# Designing a minibinder against 8-oxo-dGTP diphosphatase

Target, from Mammaliicoccus: MVNQNQEYFCCQRPINKTMGGYWEFPGGKIKQDEDPVNALKREIKEELDTNINVIKFLGQSQYDYEFGRVILEVFLCELAENKYSLIEHQDSKWLRKEELSKLDFAPADIEILEWL

Starting binder, 73 residues: MSEIQRAVEEYKNKSPEDKIAMAEWLREYKSPEEIRSLSEEDKEVLRDFIGDENFEKALNGDFDLEFRFRKAV

Predicted structure:
């Protein structure tokens, strides 16, 4: 999610979870038969208790593991409200694009940083 | 809870890497025959967690699974 100051919202995974302490962009798994925009709004409501506007599709990335792969479908979004709560994550930051590389992003999310 | 339901609950984090961990668990602990023998309820639980395409791959012993996520940037 991007704000009026061209800062991007990123979240820190809880330390006790897979890749704990790593940073990521918020989102969730793709479910069958759900409109992509409505799905993303639902996932953000679940994770952050807020509403978003989806602006445009940015692209798709792939990260390969030894036995499997992760595909990310990435959308540019903005907050529709001036509030949010961290339901699943332990921390968050609003950072300009040039500052994002200072954080340790989860491997699957790293390619997204090049698109911003 | 069945073994499948417990595994799904253990890896029910919101991260993509939890899906990969489930794929590794299936590869290590389940044969295609064991997956075919699951109750219809357990098949539905597994299918819902890994998706239809991945479920078909697992039935044929292919654990090179693919997981799709959306991200808000």
């Amino acid at each position: 999610m991007v704000n009026q100051n061209q800062e991007y919202f990123c979240c820190q995974r809880p330390i006790n979870k897979t890749m704990g302490g790593y940073w990521e962009f918020p989102g969730g798994k793709i479910k069958q038969d759900e409109d992509p925009v409505n799905a993303l709004k639902r996932e953000i409501k679940e994770e952050l208790d807020t509403n978003i506007n989806v602006i445009k599709f940015l692209g798709q990335s792939q990260y390969d593991y030894e036995f499997g792969r992760v595909i990310l479908e990435v959308f540019l979004c903005e907050l529709a409200e001036n509030k949010y709560s961290l339901i699943e994550h332990q921390d968050s930051k609003w950072l300009r694009k040039e500052e994002l590389s200072k954080l340790d992003f989860a491997p699957a999310d790293i390619e997204i940083l090049e698109w911003l | 809870m069945s073994e499948i339901q417990r595994a799904v609950e253990e890896y029910k984090n919101k991260s993509p890497e939890d899906k990969i961990a489930m794929a590794e668990w299936l590869r290590e602990y389940k044969s295609p025959e064991e997956i075919r023998s699951l109750s219809e309820e357990d098949k539905e639980v597994l299918r819902d967690f890994i998706g239809d395409e991945n479920f078909e791959k697992a039935l044929n012993g292919d654990f090179d699974l693919e997981f799709r996520f959306r991200k808000a940037v």

The binder's terminal strand, residues 66–73, makes backbone hydrogen bonds with two stretches of the target, Phe25–Ile30 and Arg69–Cys77. Its helix 2 lies against the target's Arg13, Thr18, Met19, Tyr65 and Phe67. All structures here are computed, and every verdict on binding is a prediction from the modeled interface, not a measurement.

Each mutant is built on, and compared with, the best design so far, called the working design. Swaps always refer to binder residues.

## Helix 2 and the terminal strand

We begin with N13Q, E17S, F63Y and V73W. The binder's Asn13 hydrogen-bonds to target Lys17, Glu17 engages target Arg13 and Tyr65, Phe63 grazes target Phe67, and Val73 nestles among target Tyr8, Phe25 and Leu116. With these swaps in place, predicted binding is far worse. The model cannot place this mutant reliably, so there are no new contacts to interpret.

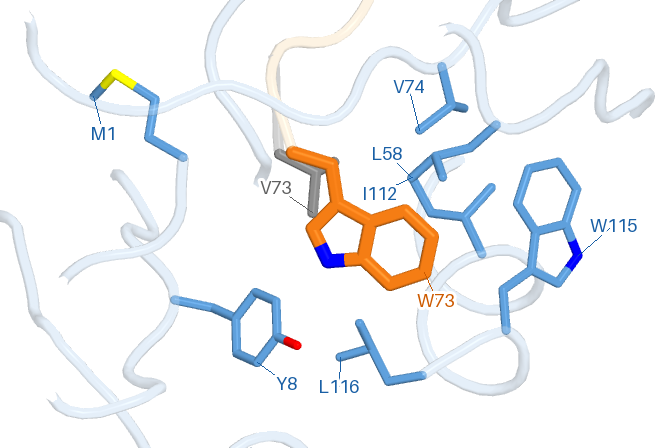
V73W near target Tyr8, Leu58 and Leu116, with the old side chain gray, the new one orange and the target's residues blue. Throughout, dashed lines are the polar contacts of just the one model drawn; the description keeps to bonds found in a majority of the models.

K12G and E24K change a loop residue and a helix 2 residue, neither in steady contact with the target. In their presence, modeled binding appears enhanced, and both enter the working design. Gly12 makes no lasting contact, but Lys24 rests on target Phe67. Its long hydrocarbon stem may suit that ring, though neither swap is tested alone.

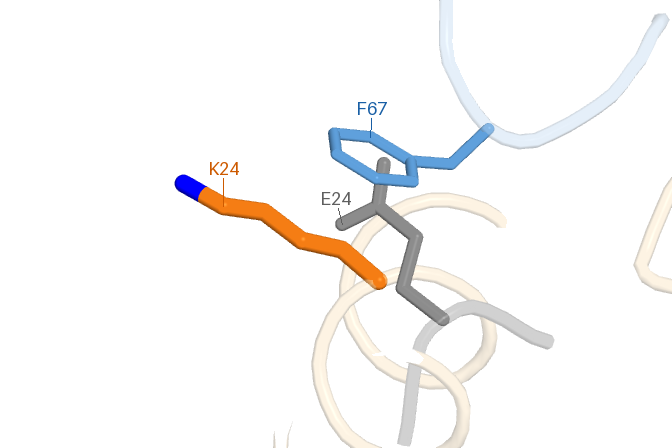
E24K beside target Phe67.

Next come P16R, D18E, R27A and V73L. The binder's Pro16 sits on target Val70, Asp18 hydrogen-bonds to target Thr18, Arg27 leans on target Phe67, and Val73 fills its hydrophobic pocket. Predicted affinity falls. Glu18 and Leu73 keep their partners, but Arg16 turns to target Tyr63 and Ala108, and Ala27 hardly reaches the ring. The binder's Glu17 also loses its polar contacts, suggesting a disturbed helix.

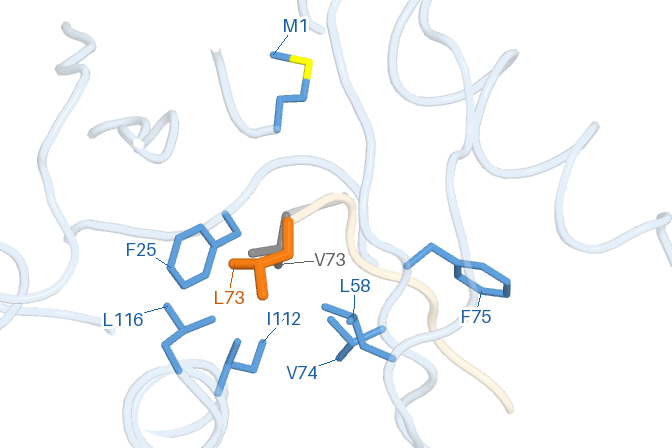
V73L among target Phe25, Leu58, Val74 and Leu116.

E66W and V73W alter both ends of the strand, where the binder's Glu66 pairs with target Arg69 and Val73's backbone bonds to target Met1, Phe75 and Cys77. Predicted binding afterward is reduced, tentatively. The tryptophans add packing, on target Gln62 and Trp115 respectively, but the salt bridge and the bond to Met1 disappear. Extra bulk seems a poor exchange for them.

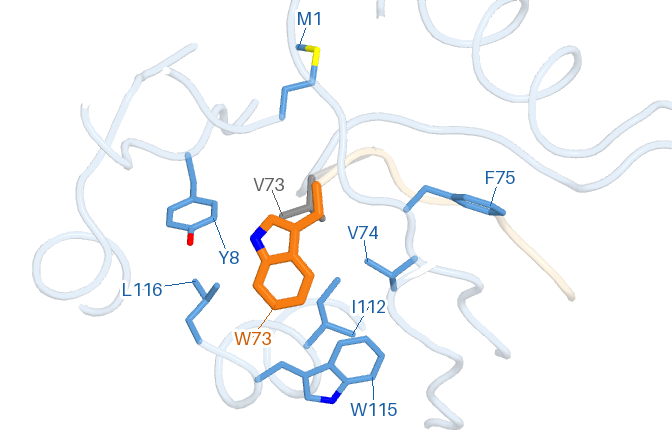
V73W near target Met1, Tyr8 and Trp115.

I20V and F63V shrink two binder side chains: Ile20, which lies on target Tyr65 and Gly68–Val70, and Phe63, which brushes target Phe67. If tested, this mutant is expected to come out level with the working design, which stays. Val20 still covers target Tyr65 and Gly68 and now meets Phe67, so a smaller branched side chain apparently serves.

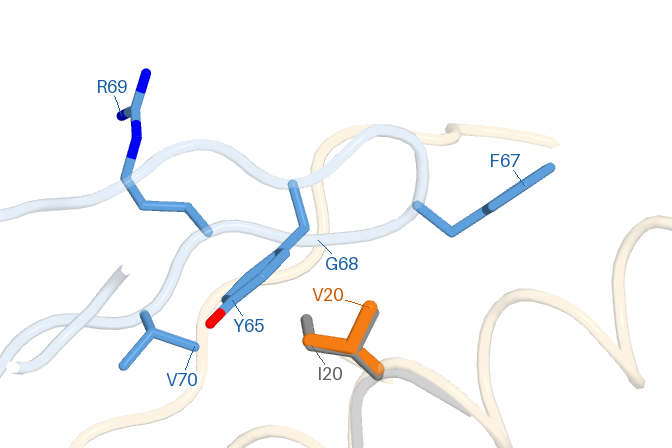
I20V against target Tyr65, Phe67 and Gly68.

Consider E17K, K19R, K24Q and K71R. The binder's Glu17 pairs with target Arg13, Lys19 sits near target Lys29, Lys24 rests on target Phe67, and Lys71 bridges target Glu24 and Asp109. The set is predicted to hurt binding badly. Arg19, Gln24 and Arg71 keep their partners, while Lys17 abandons its old ones for target Glu24. That charge reversal is one suspect, and crowding by Arg71 is another.

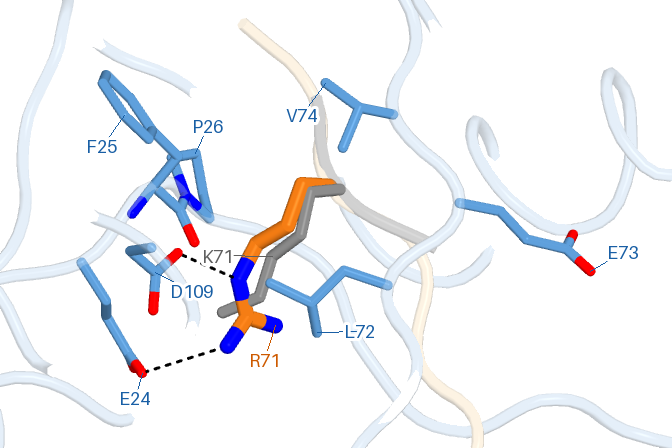
K71R with target Glu24, Phe25 and Asp109.

Now take A21M, E66I, R68F and K71Q. The binder's Ala21 has no steady partner, while Glu66, Arg68 and Lys71 form salt bridges with target Arg69, Glu73 and the Glu24/Asp109 pair, respectively. With these swaps, the model suggests much weaker binding. Met21 only skims target Thr18. The strand positions keep their backbone bonds but lose those salt bridges, so backbone pairing alone is probably insufficient.

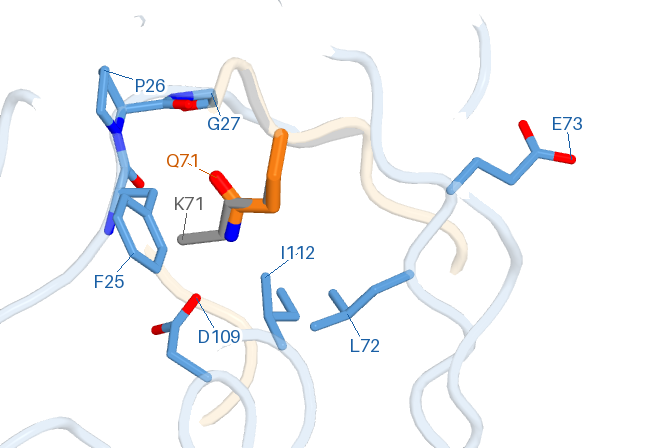
K71Q near target Phe25, Glu73 and Asp109.

I20R and L65M replace the binder's Ile20, on the patch around target Tyr65, and Leu65, whose backbone bonds to target Arg69. In their presence, computed binding appears diminished. Met65 adds backbone bonds, but Arg20 leaves target Gly68 and Arg69 for Tyr63, and the binder's Glu17 loses target Arg13 and Tyr65. A long, charged side chain may displace the helix here.

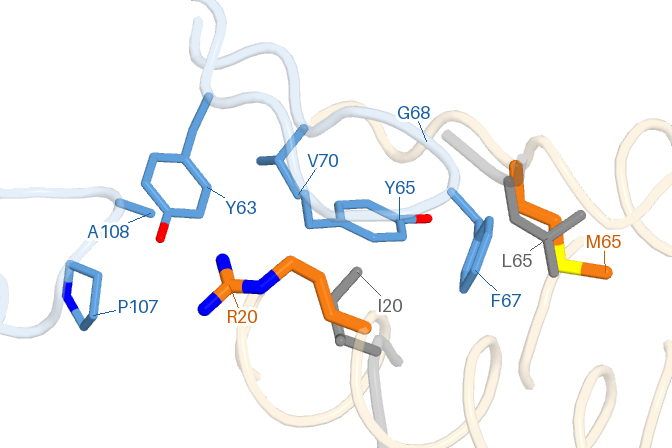
I20R and L65M near target Tyr63, Tyr65, Phe67 and Val70.

## The loop and the start of helix 2

K14R changes the binder's loop residue Lys14, currently paired with target Glu46. Through this swap, predicted affinity rises, and Arg14 joins the working design. It forms salt bridges with target Glu24 and Glu47, lies against Glu88 and hydrogen-bonds to His89. Arginine's broad charged group can engage several partners at once, which likely outweighs its closeness to target Arg13.

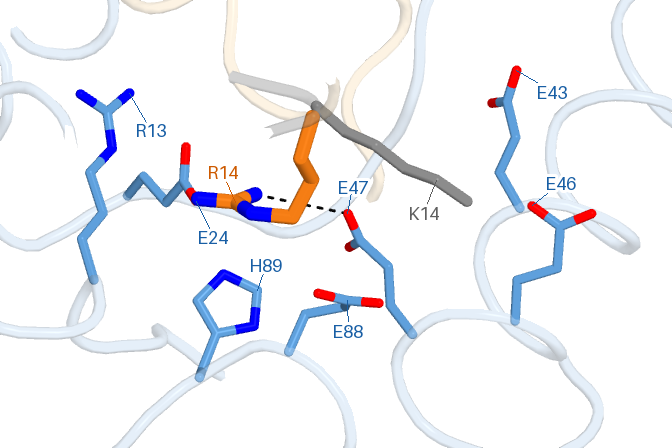
K14R among target Glu24, Glu47, Glu88 and His89.

P16D replaces the proline that opens helix 2 and touches target Val70. Binding after this swap is sharply reduced, by prediction. Asp16 gives up that packing and approaches target Glu24 and Asp109, while the binder's Arg14 loses its bridge to target Glu24. Charge repulsion is the likely cause, perhaps compounded by losing proline's rigidity.

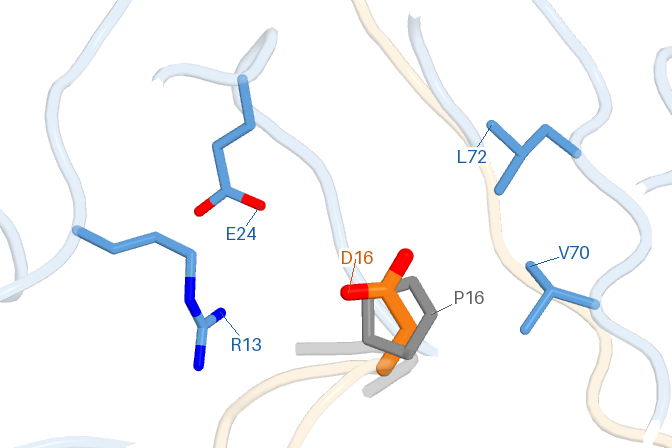
P16D near target Arg13, Glu24 and Val70.

R14N alters the binder's arginine among target Glu24, Glu47, Glu88 and His89. This mutant is expected to come out behind the working design. Short, neutral Asn14 scarcely reaches target Glu88 and makes no salt bridge. Together with the lysine comparison, this suggests that both charge and reach matter here.

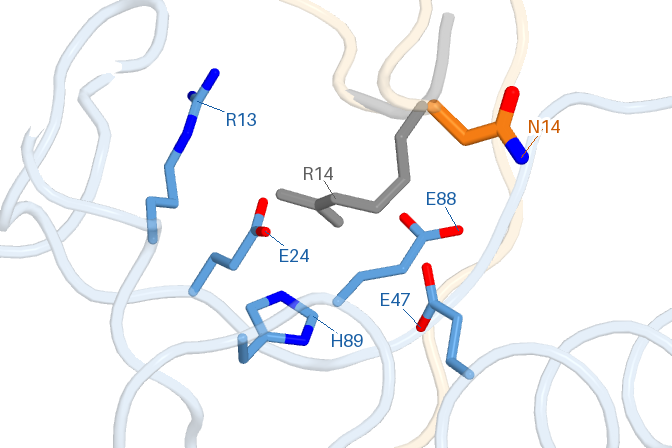
R14N near target Glu24, Glu47 and Glu88.

## Across the helix and strand faces

Let's turn to K19Y and F49Y. The binder's Lys19 sits near the like charge of target Lys29, and Phe49, in helix 4, has no steady contact. The pair leaves predicted binding about unchanged and is not kept. Tyr19 lies against target Lys29 and Tyr49 grazes it, but the binder's Arg14 loses target Glu47. Gain and loss may cancel.

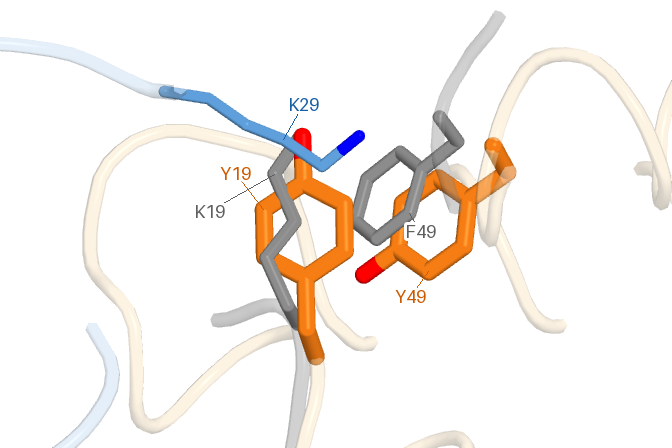
K19Y and F49Y beside target Lys29.

A21S and A72K replace two binder alanines: Ala21 has no steady partner, and Ala72 tucks against target Leu40, Ile44 and Cys77. With both in place, modeled binding is far worse. Ser21 hydrogen-bonds to target Thr18, and Lys72 gains salt bridges with target Glu43 and Glu47, while the binder's Arg14 loses that same Glu47. The new bonds look favorable, but forcing lysine into alanine's hydrophobic space may cost more.

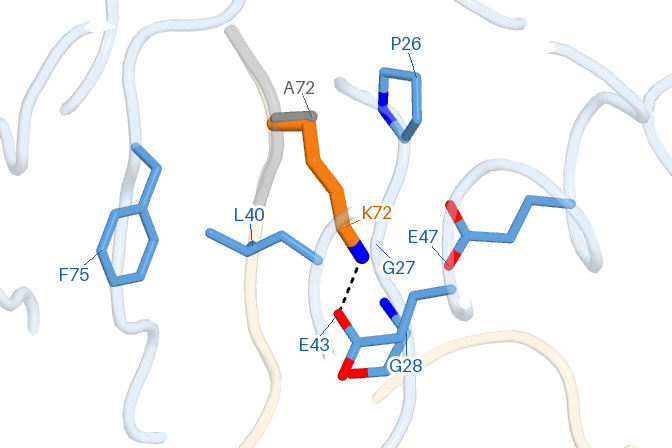
A72K near target Leu40, Glu43 and Glu47.

E17D shortens the binder's Glu17, which pairs with target Arg13, hydrogen-bonds to Tyr65 and lies on Thr18 and Met19. In its presence, predicted binding appears diminished. Asp17 retains only target Met19. Since the charge is the same, lost reach is the likely explanation.

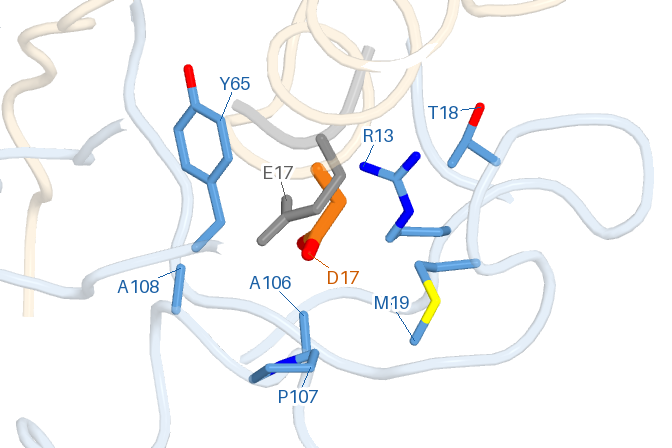
E17D near target Arg13, Met19 and Tyr65.

Next are S15Y, L65S, F69W and R70D. The binder's Ser15 grazes target Arg13, Leu65 bonds to target Arg69's backbone, Phe69 covers target Gly28 and Lys29, and Arg70 pairs with target Glu73. Predicted affinity falls steeply. Tyr15 and Trp69 add packing, and Ser65 keeps its bond. Asp70, however, loses the salt bridge and approaches target Glu43, making this charge reversal the likeliest contributor.

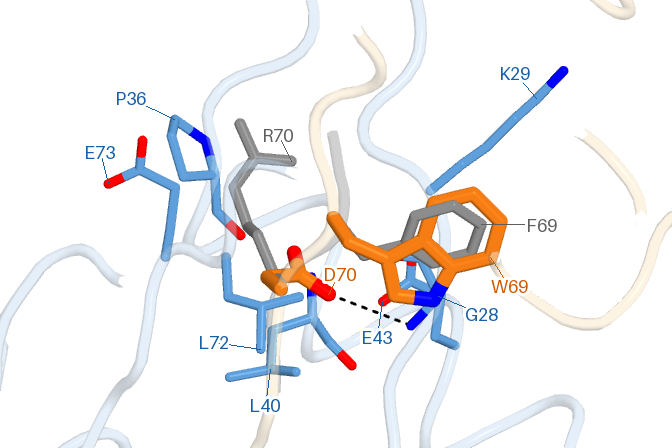
R70D and F69W near target Lys29, Glu43 and Glu73.

R14K, E17F, D18E and F69S change the binder's Arg14 in the acidic cluster, Glu17 by target Arg13 and Tyr65, Asp18 on target Thr18, and Phe69 over target Gly28 and Lys29. Predicted binding afterward is greatly reduced. Phe17 gains packing and Glu18 pairs with target Arg13, but Lys14 holds only target Glu88, and Ser69 trades the ring's packing for a hydrogen bond. Those losses plausibly dominate, and lysine at 14 has already scored below arginine.

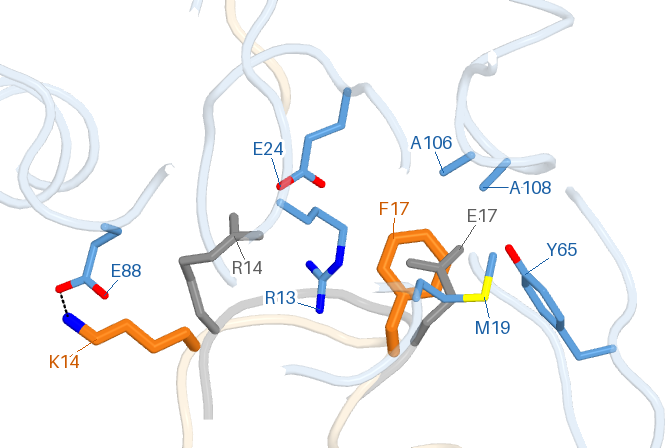
E17F and R14K near target Arg13, Met19, Tyr65 and Glu88.

K71F replaces the binder lysine that bridges target Glu24 and Asp109 and hydrogen-bonds to Phe25's backbone. This mutant is expected to come out far behind the working design. Phe71 keeps the strand pairing and the packing on target Phe25, Leu72 and Ile112, but none of the side chain's polar bonds. This single swap suggests that the site needs a charged tip as well as a hydrophobic stem.

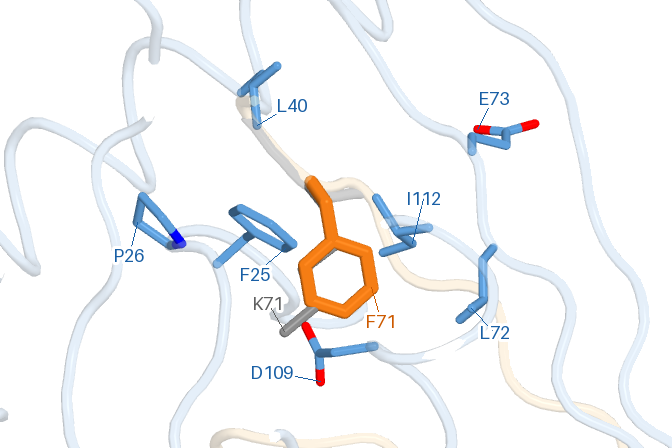
K71F near target Phe25, Leu72, Asp109 and Ile112.

Consider Y11F, E17L, K19F and D62N. The binder's Tyr11 brushes target Thr18, Glu17 engages target Arg13 and Tyr65, Lys19 neighbors target Lys29, and Asp62 has no steady partner. The set is predicted to help binding, and all four swaps are kept. Phe11 and Asn62 remain peripheral. Leu17 lies on target Arg13, Met19 and Tyr65, Phe19 rests on target Lys29, and the binder's Arg14 switches to target Glu46 and Glu88. Hydrophobic packing and relief of repulsion may both contribute, though no swap is isolated.

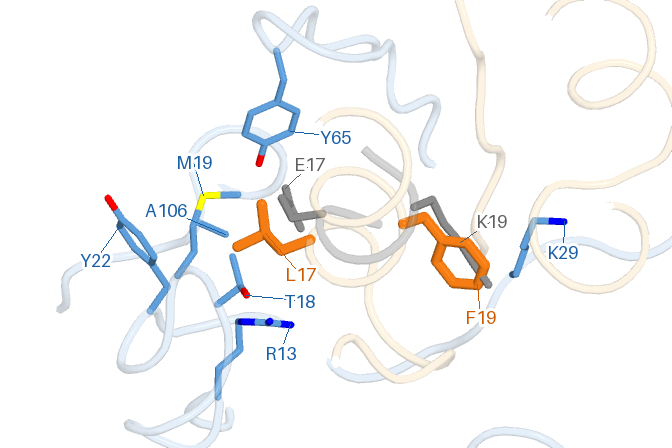
E17L and K19F with target Arg13, Met19, Lys29 and Tyr65.

## The whole interface

That mutant is the best overall. It carries Y11F, K12G, K14R, E17L, K19F, E24K and D62N, has a confidently modeled interface, and is predicted to bind far better than the start.

Final binder: MSEIQRAVEEFGNRSPLDFIAMAKWLREYKSPEEIRSLSEEDKEVLRDFIGDENFEKALNGNFDLEFRFRKAV

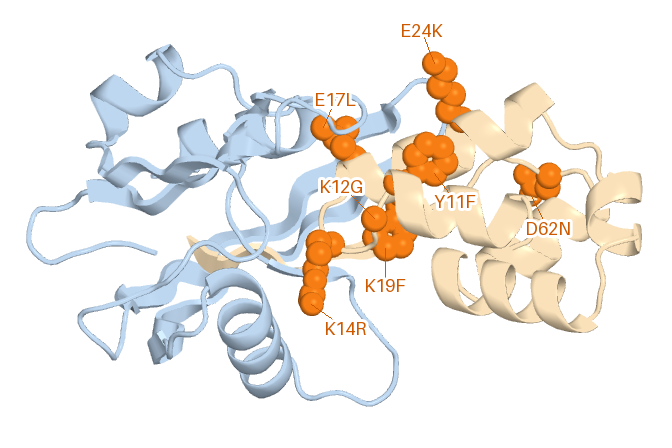
The final complex, with the target pale blue, the binder pale orange and side chains that differ from the start as orange spheres.

The predictions favor a strand that keeps its backbone pairing and meets the target's acids with positive charge. Binder Lys71, facing target Glu24 and Asp109, has the clearest support, and arginine there is tested only within a losing set. Less directly, they favor keeping binder Arg70 for target Glu73, an aromatic ring at 69, and compact hydrophobic residues at 72 and 73.

In the loop, they favor arginine at binder position 14, facing the target's glutamates. On helix 2, they favor proline at 16, a side chain at 17 that reaches target Tyr65, and isoleucine or valine at 20. Leu17, Phe19 and Lys24 suit the target's surface in the model, though each arrives alongside other swaps.

They disfavor aspartate at binder positions 16 and 17, a short neutral residue at 14, and loss of the charge at 71. Combined mutants also caution against an acid at 70, arginine at 20, and long or bulky side chains at 72 and 73, even when these add contacts.